# Editing a minibinder against a Gossypium stocksii protein

The target was the retrotransposon Copia-like N-terminal domain-containing protein from Gossypium stocksii.

Target sequence: MTVKLDEKSFFQWQQHVRLIVEGSKLLGFLDGTLPTPSRFVAAPDGTLTSNPDASMFVQQDKLLVSWLLSTISTSLLSCFTIAKTAYDVWTIVNWLFAASTSTKVSRVRHELHSVQKGEVSV

Starting minibinder: SPRMAMQIIYLDLLEHYEEYAKKHPKEGLLYLTELYESARLAYARGQIDKEVVDAIRRVLERFQ

Structure prediction before any mutation:
Amino acid sequence: MTVKLDEKSFFQWQQHVRLIVEGSKLLGFLDGTLPTPSRFVAAPDGTLTSNPDASMFVQQDKLLVSWLLSTISTSLLSCFTIAKTAYDVWTIVNWLFAASTSTKVSRVRHELHSVQKGEVSV
Amino acid sequence: SPRMAMQIIYLDLLEHYEEYAKKHPKEGLLYLTELYESARLAYARGQIDKEVVDAIRRVLERFQ
Repeated sequence: MTVKLDEKSFFQWQQHVRLIVEGSKLLGFLDGTLPTPSRFVAAPDGTLTSNPDASMFVQQDKLLVSWLLSTISTSLLSCFTIAKTAYDVWTIVNWLFAASTSTKVSRVRHELHSVQKGEVSV
Repeated sequence: SPRMAMQIIYLDLLEHYEEYAKKHPKEGLLYLTELYESARLAYARGQIDKEVVDAIRRVLERFQ
């Protein structure tokens, strides 16, 4: 991952994440459009058995959480202590950067790049 | 492609955990071990190539 999420990199970070997951079921974990499978399914004899789709869902969701958190700057990680799912992480990021996801994104980035005696953070 | 996305994610996590393990070997080893076990399951399910599992194993071995 070449971009860490901080106040200056939200747009780049979001595009990077979207590019990796777009066009796959993984996007559905982030936006909540992929339904959570039942933990159990009925066998032909009517007994309940573990649903392998649920185990795969949980594993893929856990992977996404780990990945997204690894891309978040340590200064922001405290905002994610309550996050349990990739949907939770994605929702919190979008909430934190609500102004950055609007038409204000270019303005905020411009102001940050021109701040402080010509010093520029990447 | 879902396979390509999964492989990119595993390799990106591997890079992150390797860097972390250089500074925090005990915790980094736990993360690398968990990643390796996750990758073995993903490979068994046909979600990633064996090369990804092997790359993780090689890094893990350096910190054991």

All structures and binding effects described here were computed, not measured.

## Step 1: Ala5 to Ser, His24 to Asn

Changing the binder's alanine 5 to serine and histidine 24 to asparagine was expected to help, and the pair became the baseline. In the first helix, Ala5 had rested against target Ile20, whereas serine, with its added hydroxyl, hydrogen-bonded to that residue's backbone. Loop position 24 made no lasting target contact in either form. The new bond may explain the gain, but neither edit was tested alone.

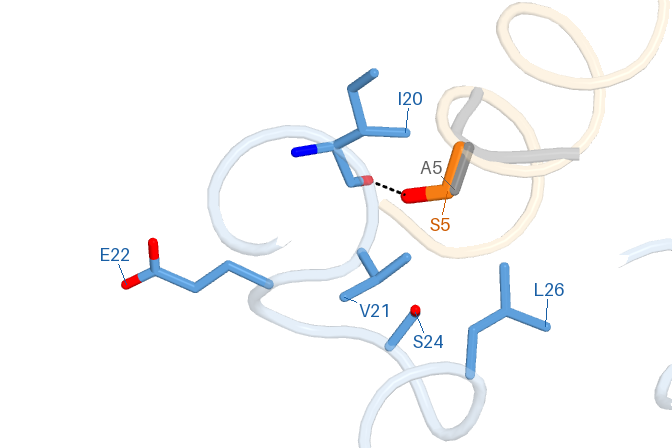
Alanine 5 to serine near target Ile20 and Ser24, with the old side chain gray, the new one orange and target residues blue. Only one of the repeated predictions is pictured each time, with dashes for its possible hydrogen bonds; the text goes by what most predictions agree on, which may be fewer bonds.

## Step 2: Ile9 to Gln, Glu34 to Asp

Isoleucine 9 to glutamine, together with glutamate 34 to aspartate, was expected to hurt badly, so the baseline stayed. Ile9 had nestled among target Ile20, Leu63 and Trp67, while Glu34, in the second helix, had grazed target Lys62. The variant could not be placed reliably on the target. A polar amide probably suited that greasy patch poorly, though the shorter acid may also have mattered.

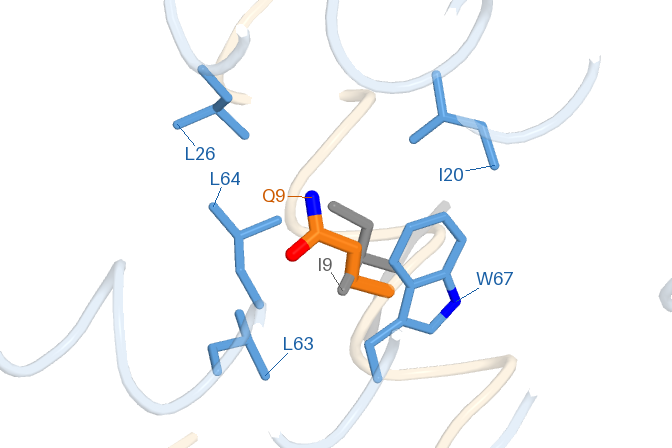
Isoleucine 9 to glutamine, with target Ile20, Leu63 and Trp67.

## Step 3: Ser5 to Asp, Tyr10 to Phe

The next pair, serine 5 to aspartate and tyrosine 10 to phenylalanine, was expected to hurt and was dropped. Asp5 lay against target Gly23 and Ser24 without serine's hydrogen bond. Phe10 still touched target Leu63, but binder Met6 no longer did. Placing a charge against the target may have been costly, although the missing tyrosine hydroxyl could not be ruled out.

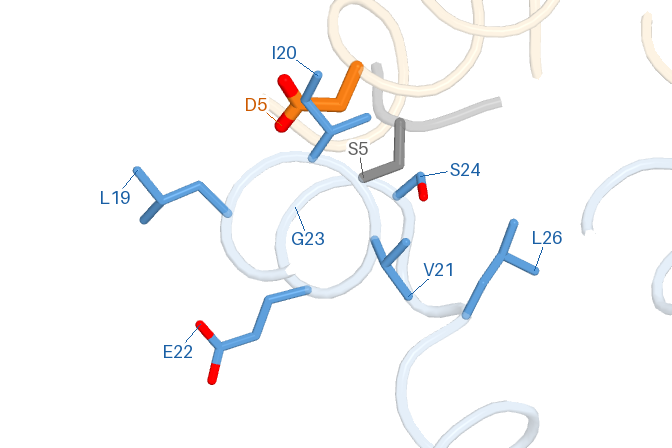
Serine 5 to aspartate beside target Ile20, Gly23 and Ser24.

## Step 4: Pro2 to Leu, Tyr10 to Trp

Proline 2 to leucine and tyrosine 10 to tryptophan were expected to hurt considerably, and neither was kept. Leu2 extended proline's contact with target Ser24 to Lys25 and Leu26, and Trp10 stayed on target Leu63. In the binder's second helix, however, Ser38 lost its backbone hydrogen bond to target Gln59, and Arg45 left target Met56. The added bulk may have shifted how the binder sat.

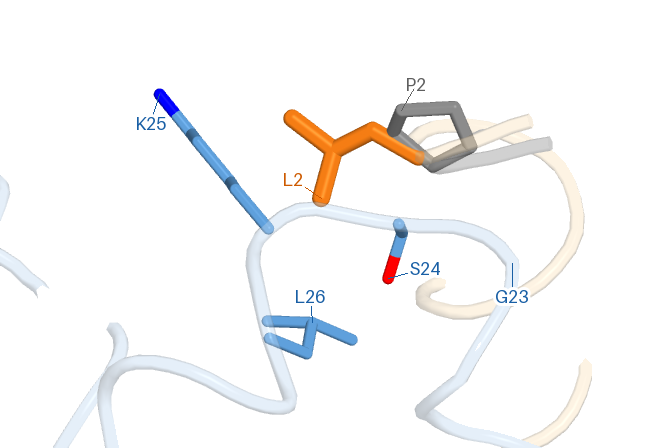
Proline 2 to leucine near target Ser24, Lys25 and Leu26.

## Step 5: Ile9 to Phe, Leu13 to Gln

Editing isoleucine 9 to phenylalanine and leucine 13 to glutamine was expected to hurt severely, leaving the baseline unchanged. Both original residues had leaned on target Trp67 from successive turns of the first helix, with Leu13 also meeting target Ser66. No trustworthy bound arrangement emerged, so crowding by the ring and the loss of a nonpolar side chain both remained possible causes.

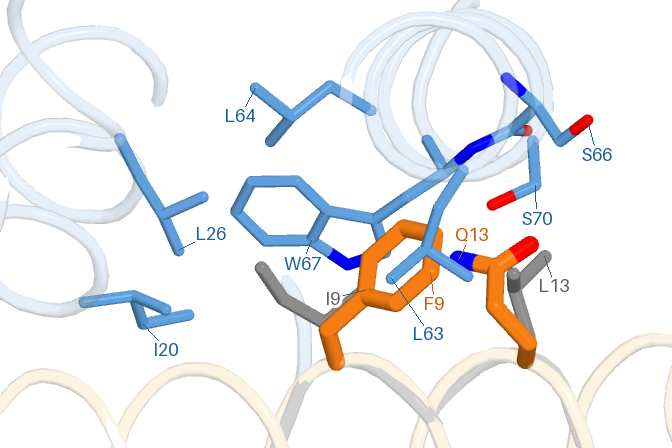
Isoleucine 9 to phenylalanine and leucine 13 to glutamine, overlaid on the earlier pose near target Ile20, Leu63 and Trp67.

## Step 6: Tyr20 to Ile

On its own, changing the binder's tyrosine 20 to isoleucine was expected to help, and it joined the baseline. Neither side chain at this first-helix position steadily touched the target. Elsewhere, binder Pro2 moved from target Ser24 to Lys25, Ser5 traded its hydrogen bond for contact with target Gly23 and Ser24, and Met6 left target Leu63. These shifts did not clearly explain the gain.

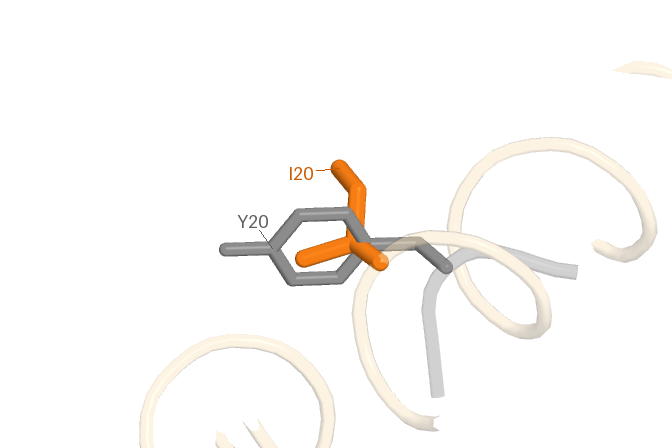
Tyrosine 20 to isoleucine, with no target residue near enough to draw.

## Step 7: Ser5 to Leu

Serine 5 to leucine was expected to hurt a great deal and was discarded. Leucine met the same target residues, Gly23 and Ser24, but binder Ile8 came away from target Ile20. This suggested a tight spot where a larger side chain propped the helix away from the surface.

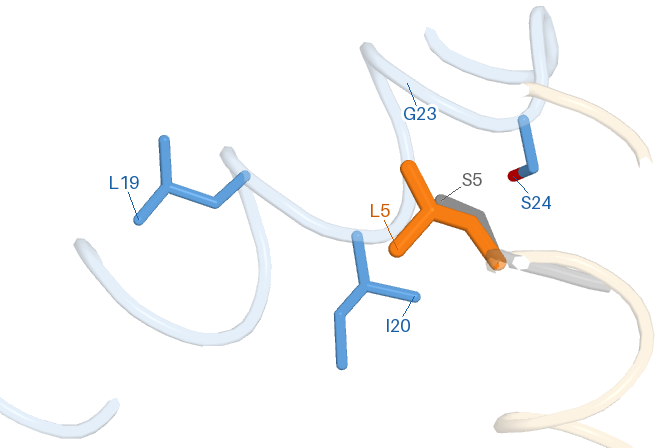
Serine 5 to leucine beside target Ile20, Gly23 and Ser24.

## Step 8: Leu13 to Ala

Trimming leucine 13 to alanine was expected to hurt sharply, so leucine stayed. Where it had pressed against target Ser66 and Trp67, alanine only brushed Leu63 and Trp67. Binder Tyr17 gained a hydrogen bond to target Ser66, while Arg45 lost its bond to target Gln59. A methyl group was probably too small to cover the surface leucine had buried.

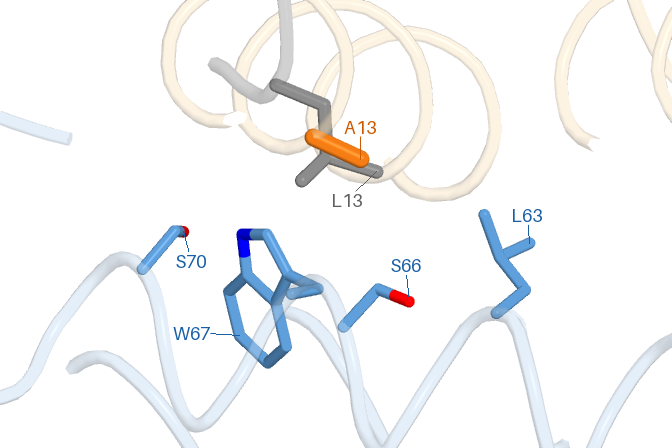
Leucine 13 to alanine, with target Leu63, Ser66 and Trp67.

## Step 9: Leu13 to Trp

Enlarging leucine 13 to tryptophan was also expected to hurt badly, and the baseline held. The variant had no dependable placement from which to read contacts. The space beside target Ser66 and Trp67 likely could not take a broad, rigid ring system, however hydrophobic.

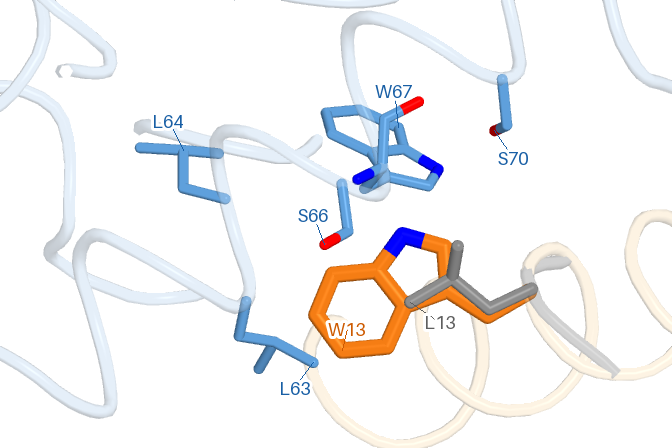
Leucine 13 to tryptophan, laid onto the earlier pose beside target Ser66, Trp67 and Ser70.

## Step 10: Glu34 to Ala

Glutamate 34 to alanine was expected to hurt and was not carried forward. In the baseline, Glu34 formed a salt bridge with target Lys62, whereas alanine made no stable contact. Binder Ser5 regained its hydrogen bond and Met6 returned to target Leu63, but these apparently did not make up for the missing charge pair.

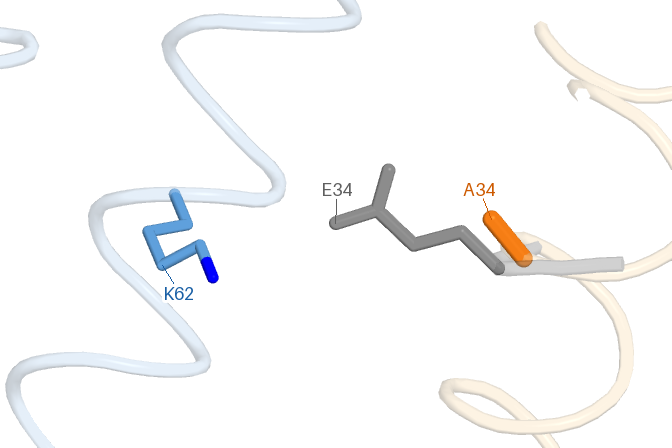
Glutamate 34 to alanine opposite target Lys62.

## Step 11: Pro2 to Gln, Asp12 to Trp

Together, proline 2 to glutamine and aspartate 12 to tryptophan were expected to hurt greatly, and both were set aside. Position 2 switched from target Lys25 to Ser24 and Leu26. Asp12, in the first helix, had hydrogen-bonded to target Thr2 and Trp67; tryptophan lay against both, plus Thr71, without those bonds. The Glu34 salt bridge also disappeared. Lost polar interactions plausibly outweighed the added packing.

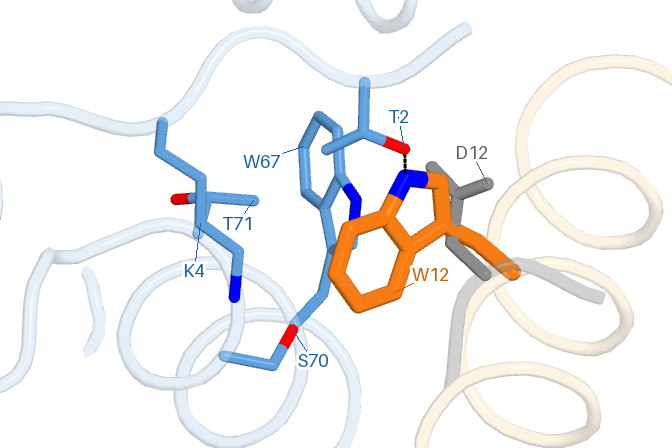
Aspartate 12 to tryptophan near target Thr2, Trp67 and Thr71.

## Step 12: Ser1 to Ala, Arg45 to Tyr

Serine 1 to alanine with arginine 45 to tyrosine was expected to hurt, so the baseline remained. The binder's first residue skimmed target Gly23 either way. Tyr45 preserved arginine's contact with target Met56 but not its hydrogen bond to Gln59, which binder Ser38 and Leu41 engaged instead. Arginine's flexible reach may have suited this site better, though its role was not isolated.

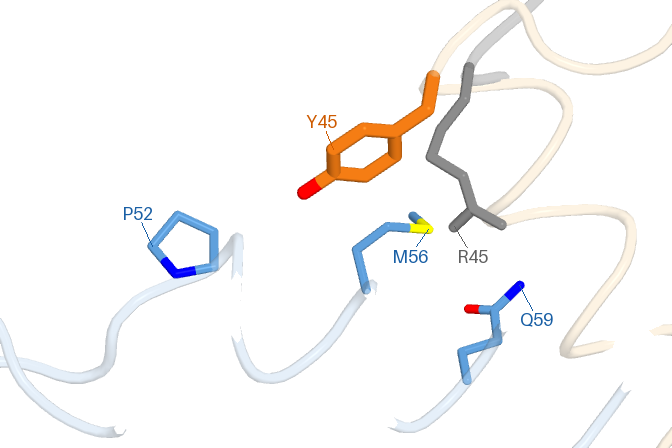
Arginine 45 to tyrosine beside target Met56 and Gln59.

## Step 13: Leu13 to Asp

The edit of leucine 13 to aspartate was expected to hurt heavily and went no further. Aspartate still touched target Ser66 and Trp67, even adding hydrogen bonds to Ser66 and the Trp67 backbone, while binder Arg45 lost its bond to target Gln59. Stripping water from a charged group is expensive, and the new bonds probably could not repay that cost.

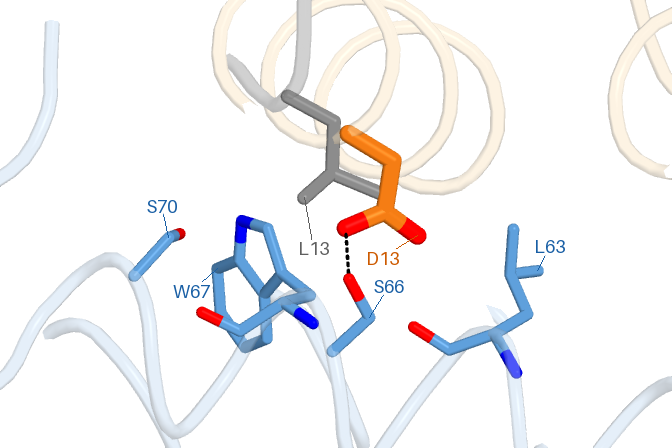
Leucine 13 to aspartate, with target Ser66 and Trp67.

## Step 14: Ile8 to Tyr, Arg40 to Lys

Isoleucine 8 to tyrosine and arginine 40 to lysine were expected to help, and both entered the baseline. Tyr8 kept the packing against target Ile20 and added a hydrogen bond to target His16. A turn away, binder Asp12 gained packing against target Met1 and Trp67, plus a bond to the Met1 backbone. Position 40, in the second helix, had no persistent target contact before or after, making tyrosine the likelier, though unproven, contributor.

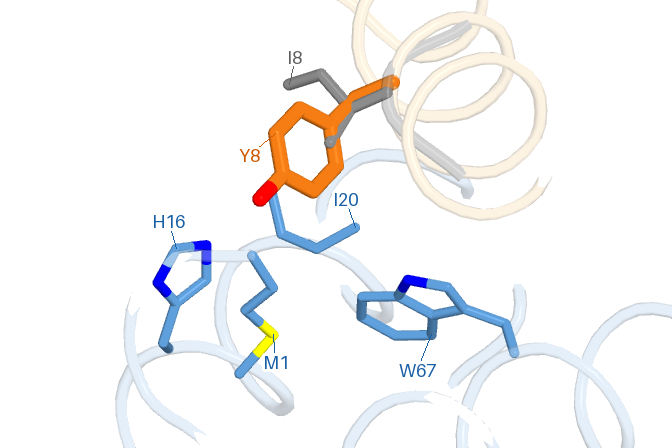
Isoleucine 8 to tyrosine among target Met1, His16, Ile20 and Trp67.

## Step 15: Pro2 to Phe, Ser5 to Ala

Proline 2 to phenylalanine plus serine 5 to alanine was expected to make little difference, and the baseline was retained. Phe2 spread beyond target Lys25 to Ser24, Leu26 and Gln60, while position 5 shifted from target Gly23 and Ser24 to Ile20. Contacts appeared elsewhere too, but binder Tyr8 lost its bond to target His16. Gains and losses may have cancelled.

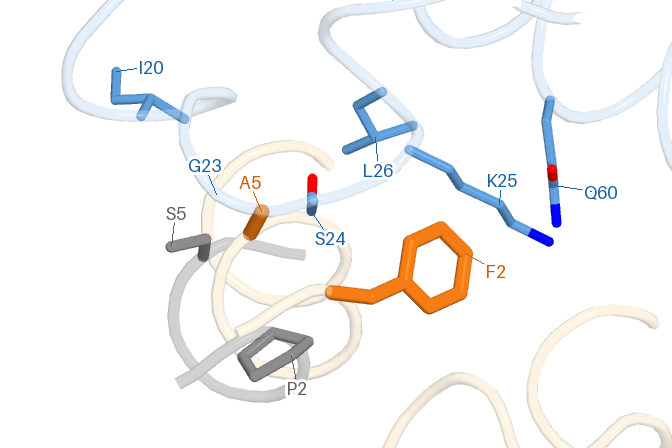
Proline 2 to phenylalanine and serine 5 to alanine near target Ile20, Ser24, Lys25 and Gln60.

## Step 16: Asp12 to Leu, Gln47 to Asn

Changing aspartate 12 to leucine and glutamine 47 to asparagine was expected to hurt severely, and the pair was rejected. Asp12 had hydrogen-bonded to target Trp67 and the Met1 backbone, whereas Gln47, in a loop, had only grazed target Met56 and Gln60. The variant's position on the target was uncertain. Leucine's side chain cannot form hydrogen bonds, which made it the more likely cause.

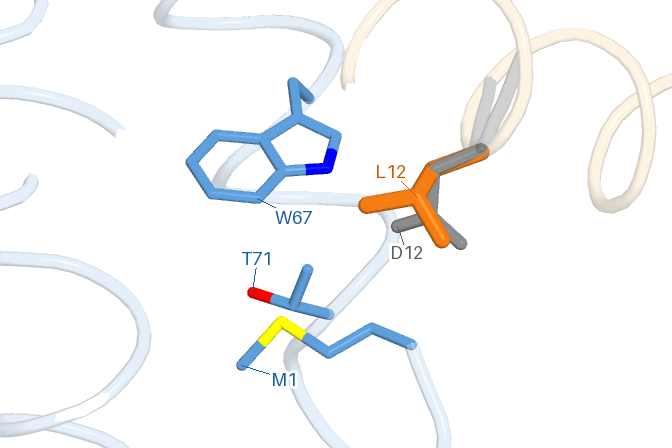
Aspartate 12 to leucine, superimposed on the earlier pose near target Met1, Trp67 and Thr71.

## The resulting design

The best design came from step 14: SPRMSMQYIYLDLLEHYEEIAKKNPKEGLLYLTELYESAKLAYARGQIDKEVVDAIRRVLERFQ

It carried alanine 5 to serine, isoleucine 8 to tyrosine, tyrosine 20 to isoleucine, histidine 24 to asparagine and arginine 40 to lysine. It was predicted to bind far better than the start, with a confidently modelled interface.

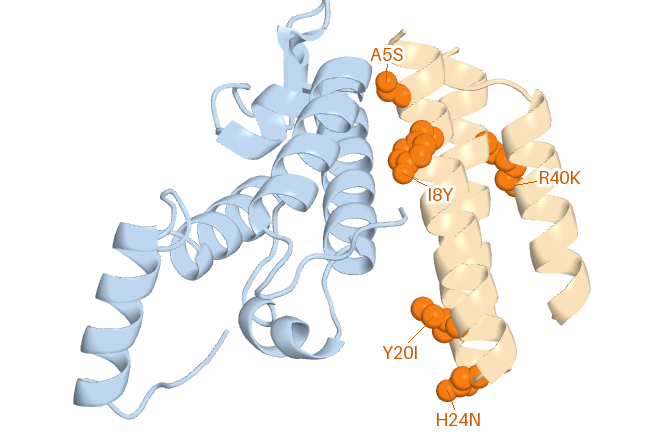
The final complex, with the target pale blue, the binder pale orange and side chains that differ from the start as orange spheres.

## What this target wants from a binder

The predictions favored a first helix laid across target Ile20, Leu63 and Trp67, with medium-sized aliphatic side chains at binder positions 9 and 13. The evidence was clearest for Leu13, where smaller, larger and charged replacements were each expected to hurt greatly. Ile9 looked similarly demanding, but was only changed in paired edits.

Around that core, the predictions favored a small residue, serine or alanine, at binder position 5, and glutamate at 34 opposite target Lys62. Paired edits also pointed to hydrogen-bonding side chains: Tyr8 for target His16, Asp12 for target Met1 and Trp67, and Arg45 for target Gln59. Away from the interface, isoleucine was preferred to tyrosine at binder position 20.

The predictions argued against bulk at position 5, removing the acid at 34 and, less certainly, hydrophobic replacements at 12. Extra contacts alone were a poor guide: no variant with broader packing at position 2 was expected to help, and neither was trading leucine's fit at 13 for new hydrogen bonds.